# A nanobody against a FeoA family protein

The target, a FeoA family protein from Eubacteriales: MLILKTLTDIPVKNTATVEDLLFNGNLRERMLALGVTRGASIKVVRKGPKGNLTIYNIRGTKIALRSEESNLIIVSDN

The starting nanobody (VHH): EVQLVESGGGVVQPGGSLRLSCVASRIDFSRSWMAWYRQTPGNQRDWLATIKDDGDTEYADSVKGRFTVSRDNAKNTVYLQMNSLRPEDTALYYCRDLRIDYWGQGTLVTVSS

This is the structural model for those sequences.
Amino acid sequence: MLILKTLTDIPVKNTATVEDLLFNGNLRERMLALGVTRGASIKVVRKGPKGNLTIYNIRGTKIALRSEESNLIIVSDN
Amino acid sequence: EVQLVESGGGVVQPGGSLRLSCVASRIDFSRSWMAWYRQTPGNQRDWLATIKDDGDTEYADSVKGRFTVSRDNAKNTVYLQMNSLRPEDTALYYCRDLRIDYWGQGTLVTVSS
């Protein structure tokens, strides 16, 4: 059984697989262009200094996302 | 046979309200994440709102403050309360089970004076 989480729920140094994106329009297209696509593996690298940004690695690229963005990325644990 | 059946759509004047229902059968509804989408002809389905199994919600900016998603696990039903409706809210509205990636058939909402 598939257990869904948001990317925000994944601990630092852990990896998750993208299952869906809850974005529309230009923001959705920007996420897709960054490689945040269904089936992609994302590693949580570290939290930012203020705690509302988190650094992720997807396909060798580091991407900073706010929690309001990470909450809209549906994932499953690896 | 999984079923998701939307209802409650109709014609309403601008500024009006509607409450949509989506009744699920043959799914593990208490563990489900349910979402509402809408679609106009020739366009992709736009995400509107999600409600997790624990009751946490998220909303698209375009509907935040006007739409409220809720669930009743005893009735296997998810609701979308739509207030302050505008002509641009005219669309076919779908519910979706995100865990199994299953879509309902949709219910039509028309906002017209």

The site took in the target's N-terminal loop (M1 to T6), a stretch from D20 to N24, R38, and L72 and I74 near the C-terminus. In the starting model, the nanobody's CDR1 laid R31 against target M1, and W33 against L4, K5, T6 and I74. Framework residues D46 and W47 met target N24, with W47 making a backbone hydrogen bond and also covering L22 and L72. E58 of CDR2 rested on target L72. In CDR3, R96 formed a salt bridge with target D20, close to the like charge of R38, while D101 paired with R38.

Every structure and binding effect described here was computed, and none was measured. Nanobody numbering is sequential along the chain. All mutations were in the nanobody, and each variant was built on and compared with the template, the best design up to that point.

## CDR1 and CDR3 at the target's N-terminus

R31Y and W33F, made together, came out far behind in the prediction. R31 had lain against target M1, and W33 had spanned L4, K5, T6 and I74, but the variant could not be placed reliably on the target. It lost a positive charge and shrank a ring at once, so neither mutation could be singled out.

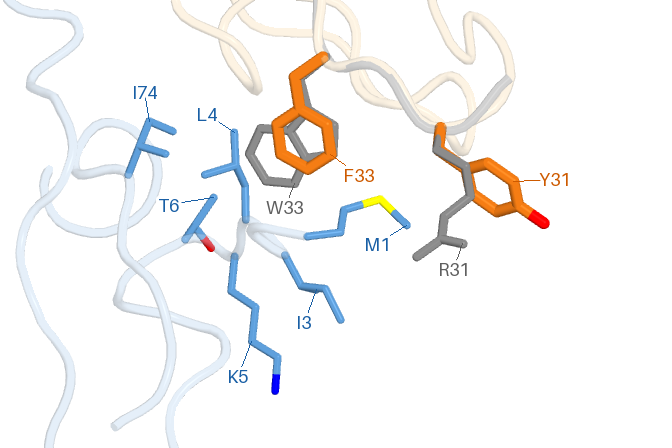
R31Y and W33F near target M1, L4, K5, T6 and I74, with old side chains gray, new ones orange and target residues blue. Dashes in these pictures mark polar contacts in a single prediction; the description keeps to bonds found in a majority of the models.

R99Y ranked far worse. The CDR3 arginine had only grazed target M1, L2 and L4, yet tyrosine left the model without a dependable binding mode. A rigid ring may have fitted this edge less well than a flexible, charged chain, though such light contacts did not explain the size of the loss.

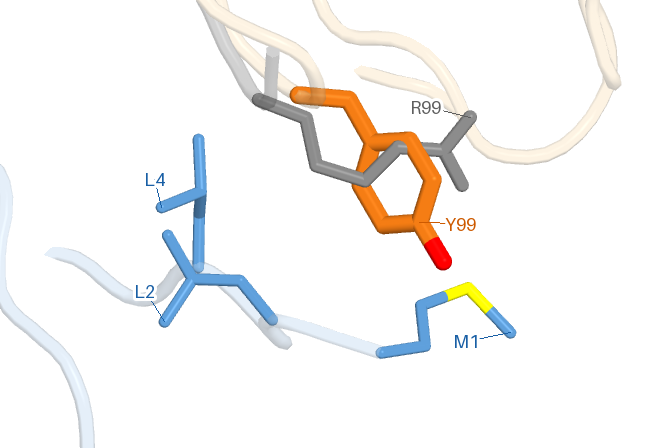
R99Y beside target M1, L2 and L4.

With L98S, predicted binding was greatly reduced. L98 had made only marginal contact with target L4, but the small, polar serine gave no convincing complex.

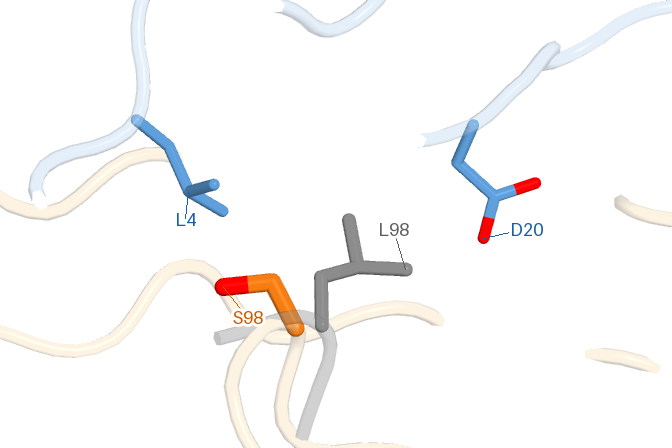
L98S near target L4 and D20.

L98H also fell far behind in the prediction. Histidine kept more bulk than serine beside target L4, but as a flat, polar ring, and the nanobody's position again became uncertain.

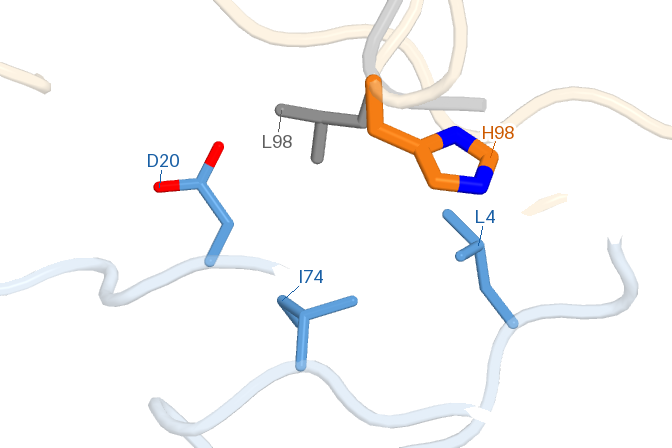
L98H with target L4, D20 and I74.

L98W ranked far worse too, with no trustworthy pose in place of leucine's light touch on target L4. Since a large hydrophobic ring did no better than the polar residues, leucine's size and shape probably mattered, perhaps in supporting CDR3 itself. The starting design remained the template.

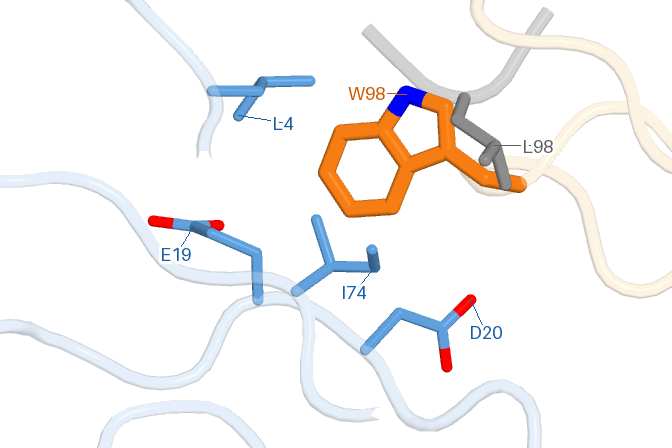
L98W among target L4, E19, D20 and I74.

R31N reduced predicted binding. The shorter, neutral asparagine held no lasting contact with the target, where arginine had reached M1. Elsewhere, the nanobody's E58 came off target L72 and its R96 moved away from R38. Arginine's long chain may have helped steady the whole arrangement by lying against the methionine.

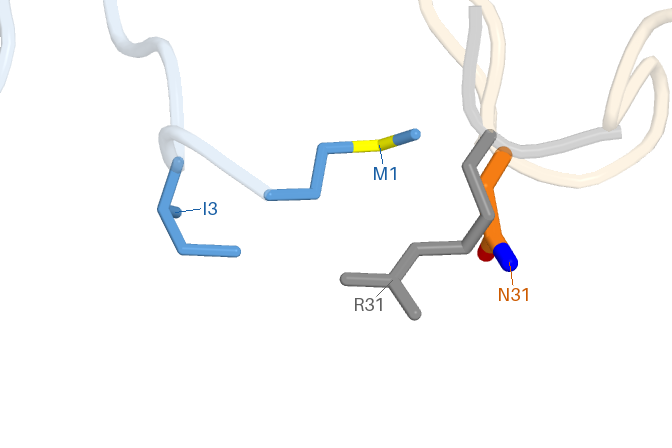
R31N next to target M1 and I3.

## CDR2 and the neighbouring loops

E58S came out ahead in the prediction and became the template. Glutamate had packed against target L72, whereas serine only brushed it, so the gain did not come from more contact. A likely reason was that a carboxylate, which prefers to stay surrounded by water, no longer sat beside a nonpolar leucine.

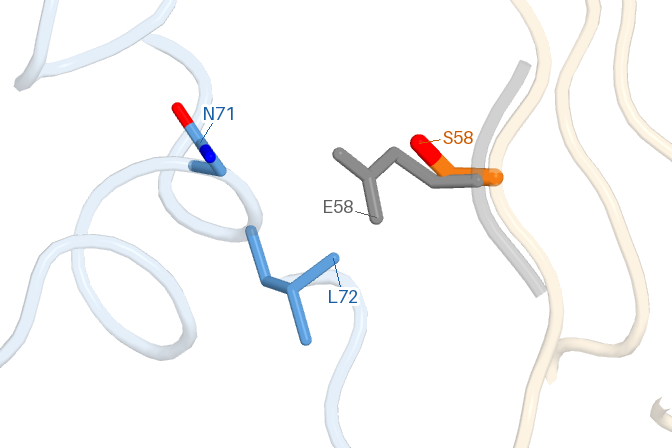
E58S near target N71 and L72.

W33F, on its own this time, ranked worse. The smaller ring kept target K5 and T6 but let go of the hydrophobic L4 and I74. The nanobody's K52 gained packing on T6 and hydrogen bonds to T6 and T8, while its D46 left N24 and its R96 drew away from R38. The new polar contacts apparently did not make up for the lost packing.

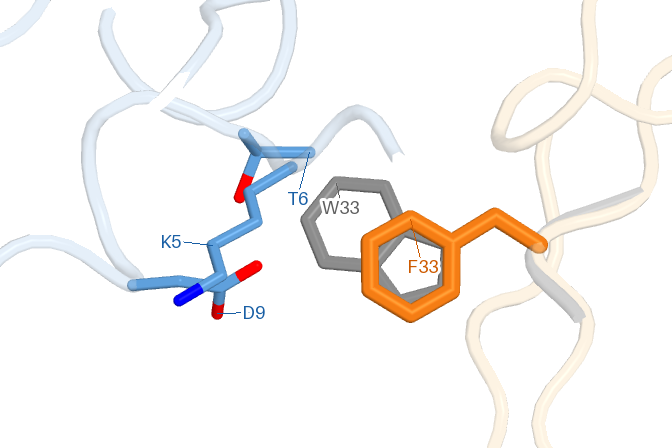
W33F with target K5, T6 and D9.

K52S combined with R99Y greatly reduced predicted binding. K52 had lightly touched target T6 and D9, R99 had skimmed L2 and L4, and the variant had no reliable pose. R99Y had already done the same by itself on the starting design, so little could be learned about the serine.

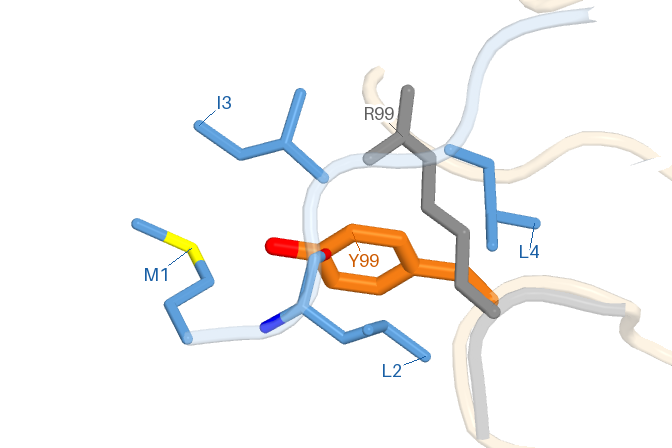
R99Y alongside target M1, L2, I3 and L4.

R99F came out far behind in the prediction. Phenylalanine grazed target L2 and L4 much as arginine had, so the contacts offered no explanation. With both aromatic residues faring badly, tyrosine's hydroxyl was unlikely to have been the main problem.

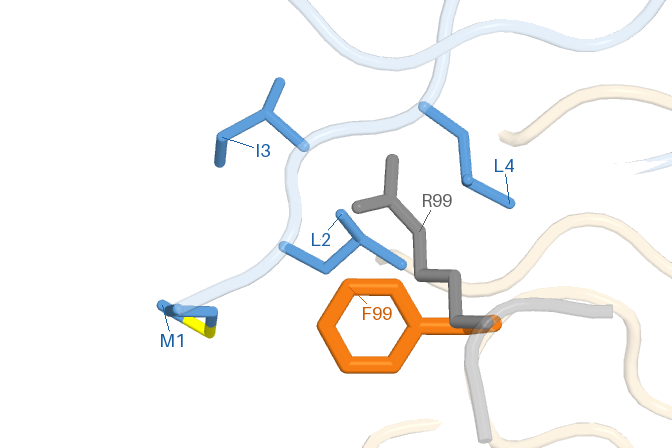
R99F facing target M1, L2, I3 and L4.

The pair S58D and R99K ranked far worse. The light contacts of S58 with target L72, and of R99 with L2 and L4, gave way to an uncertain pose. Aspartate brought a negative charge back beside L72, and lysine kept arginine's charge without its broad guanidinium group. Either could have been responsible.

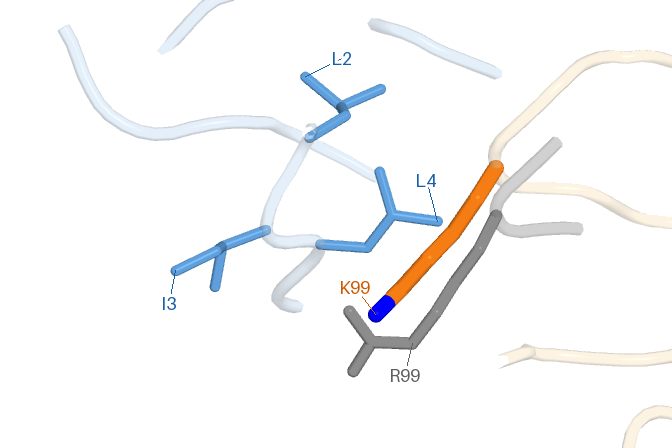
R99K near target L2, I3 and L4.

W33F together with D101E improved predicted binding, and both were carried into the template. This time F33 held target L4, K5 and I74, giving up only T6. The nanobody's K52 now packed on T6, and its T50 on L22. D101 had been only loosely in touch with target R38 in the preceding template, and E101 made no consistent contact. Because W33F alone had ranked worse on that same template, D101E made the difference in the presence of F33. Its effect may have been indirect, letting the ring settle on the hydrophobic residues, but it was not tested with W33.

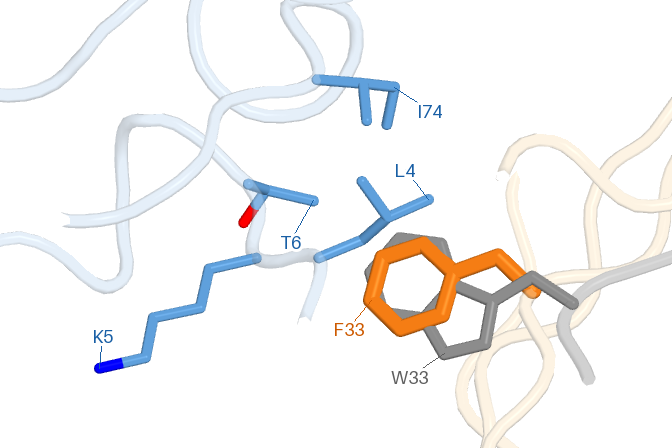
W33F against target L4, K5, T6 and I74.

K52N fell far behind in the prediction. In the new template, K52 lay along target T6 and formed a salt bridge with D9. Asparagine had neither the length nor the charge to do the same, which plausibly explained why no well-defined complex emerged.

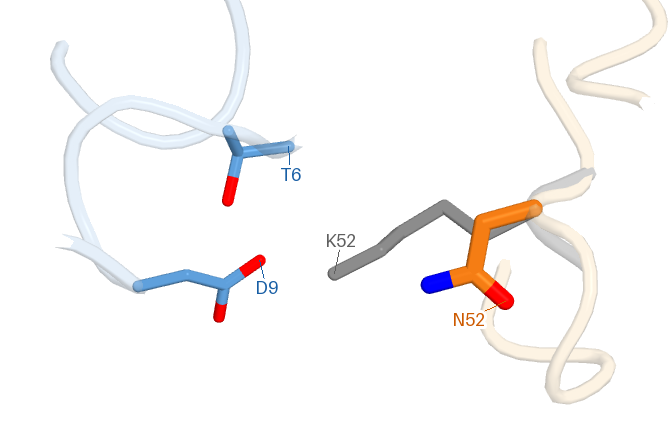
K52N near target T6 and D9.

S58L ranked better and was kept in the template. Leucine packed against target L72, which serine had hardly reached, and the nanobody's R99 gained packing on L2. The result suggested that this spot suited a nonpolar side chain, which could restore the contact glutamate once made without bringing back its charge.

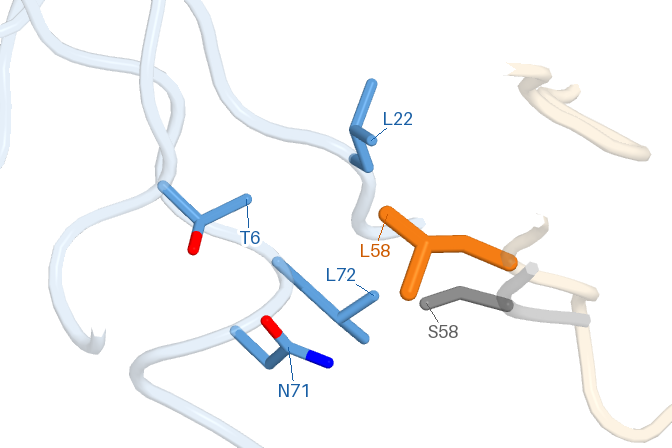
S58L among target T6, L22, N71 and L72.

## The hydrophobic patch and its charged rim

With F33Y and R96Y, predicted binding dropped sharply. Y33 kept target L4 and I74 and added a hydrogen bond to the L4 backbone, but lost K5. Y96 only skimmed D20 and R38, giving up arginine's salt bridge with D20. The nanobody's K52 also lost its bridge to D9, and its E101 came close to the like-charged target E19. Poorer charge pairing probably outweighed the new hydrogen bond, although the two mutations could not be separated.

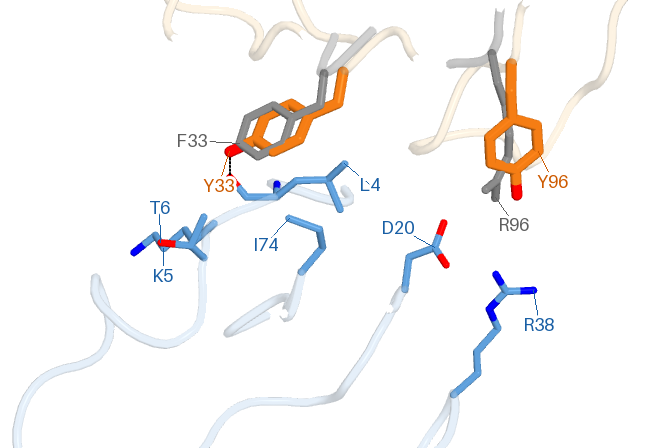
F33Y and R96Y with target L4, K5, T6, D20, R38 and I74.

L58N ranked worse. Asparagine still packed on target L72, and the nanobody's L98 even gained contact with I74. As asparagine is close to leucine in size, the loss most likely reflected a polar amide making a poorer partner for L72.

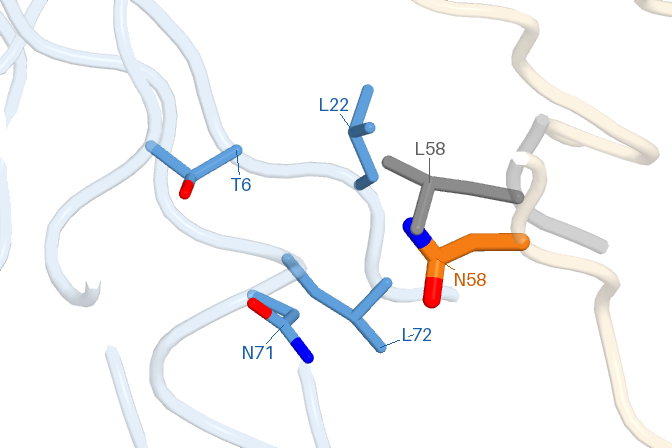
L58N beside target T6, L22, N71 and L72.

F33L paired with R96K came out behind in the prediction. L33 kept only target L4, losing K5 and I74, and K96 did not hold the salt bridge with D20 despite its positive charge. New packing by the nanobody's L58 on N71 and L98 on I74 was not enough to compensate. Both mutated positions lost contacts, so the cost could not be assigned to one.

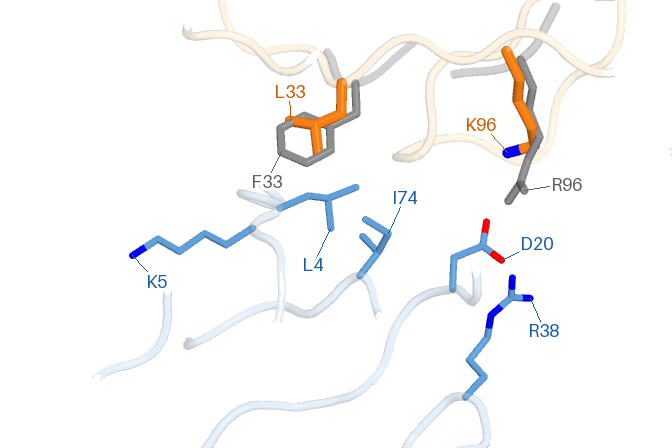
F33L and R96K near target L4, K5, D20, R38 and I74.

R99L reduced predicted binding. Leucine packed on target L2 and L4 just as arginine did, leaving the contacts uninformative. Taken with the aromatic variants, this suggested that arginine supplied something beyond nonpolar surface, perhaps a charged tip well suited to an exposed edge.

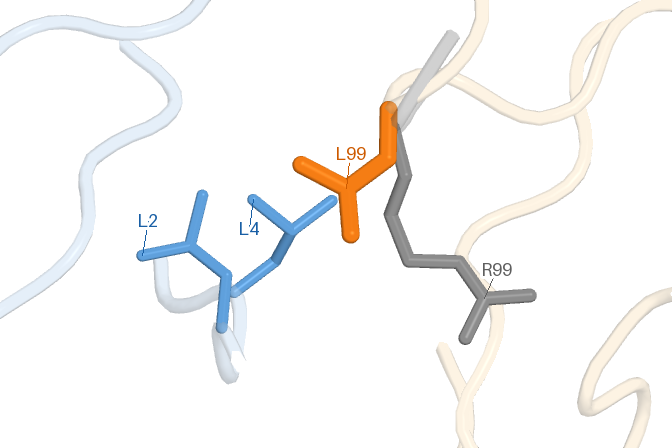
R99L next to target L2 and L4.

F33D ranked far worse. Phenylalanine had covered target L4, K5 and I74, and with aspartate the model found no credible pose. A short, charged side chain was probably a poor match for L4 and I74, even with the positive K5 nearby.

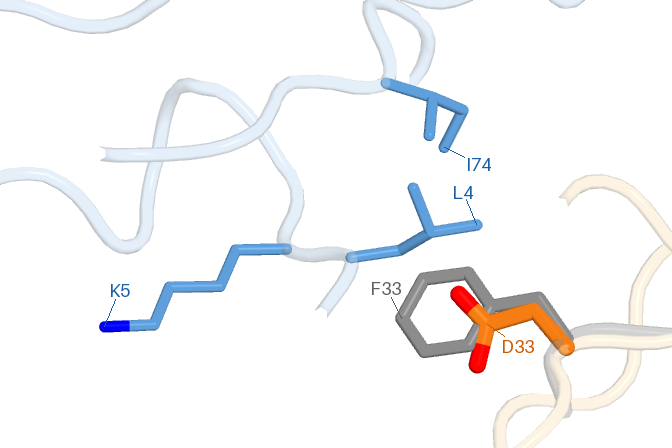
F33D near target L4, K5 and I74.

## The complex as a whole

The best design overall carried W33F, E58L (reached through serine) and D101E, and it ranked far better than the starting nanobody.

Its sequence: EVQLVESGGGVVQPGGSLRLSCVASRIDFSRSFMAWYRQTPGNQRDWLATIKDDGDTLYADSVKGRFTVSRDNAKNTVYLQMNSLRPEDTALYYCRDLRIEYWGQGTLVTVSS

Its interface was predicted with confidence. The nanobody's F33, W47, T50, L58 and R99 covered the target's hydrophobic residues, while K52 paired with D9 and R96 with D20. In this model E101 also formed a salt bridge with target R38, a contact that had not been steady when the mutation first appeared.

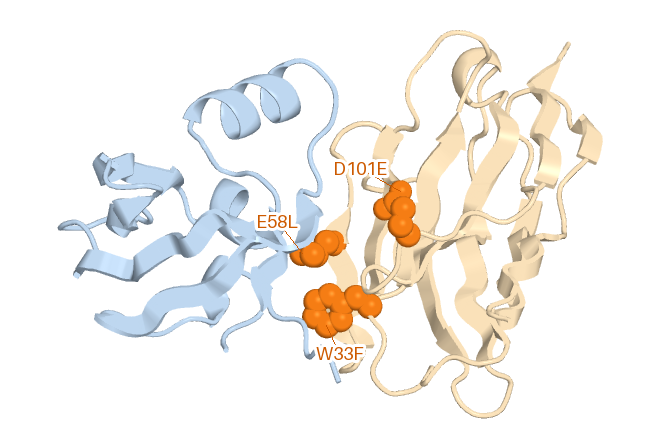
The whole final complex, with the target pale blue, the nanobody pale orange and the side chains that differ from the start as orange spheres.

## What the target wants from a binder

The predictions favored nonpolar cover for target L4, I74, L22 and L72. That meant an aromatic ring at nanobody position 33 over L4 and I74, with phenylalanine preferred only alongside E101, and leucine at 58 against L72. The framework's W47 and D46, at L22, L72 and N24, and T50 on L22 contributed in the model but were never varied.

Around that patch, the predictions favored long, charged side chains: lysine at 52 for target D9, arginine at 96 for D20 and glutamate at 101 near R38. The case for R96 rested on its contacts and on double mutants. Arginine was also preferred at 31 and 99, by the target's N-terminus, as was leucine at 98, although R99 and L98 had looked peripheral at the start.

The predictions argued against aspartate at 33, acidic or amide side chains at 58, a short neutral residue at 52, rings or leucine at 99, and polar or bulkier replacements at 98.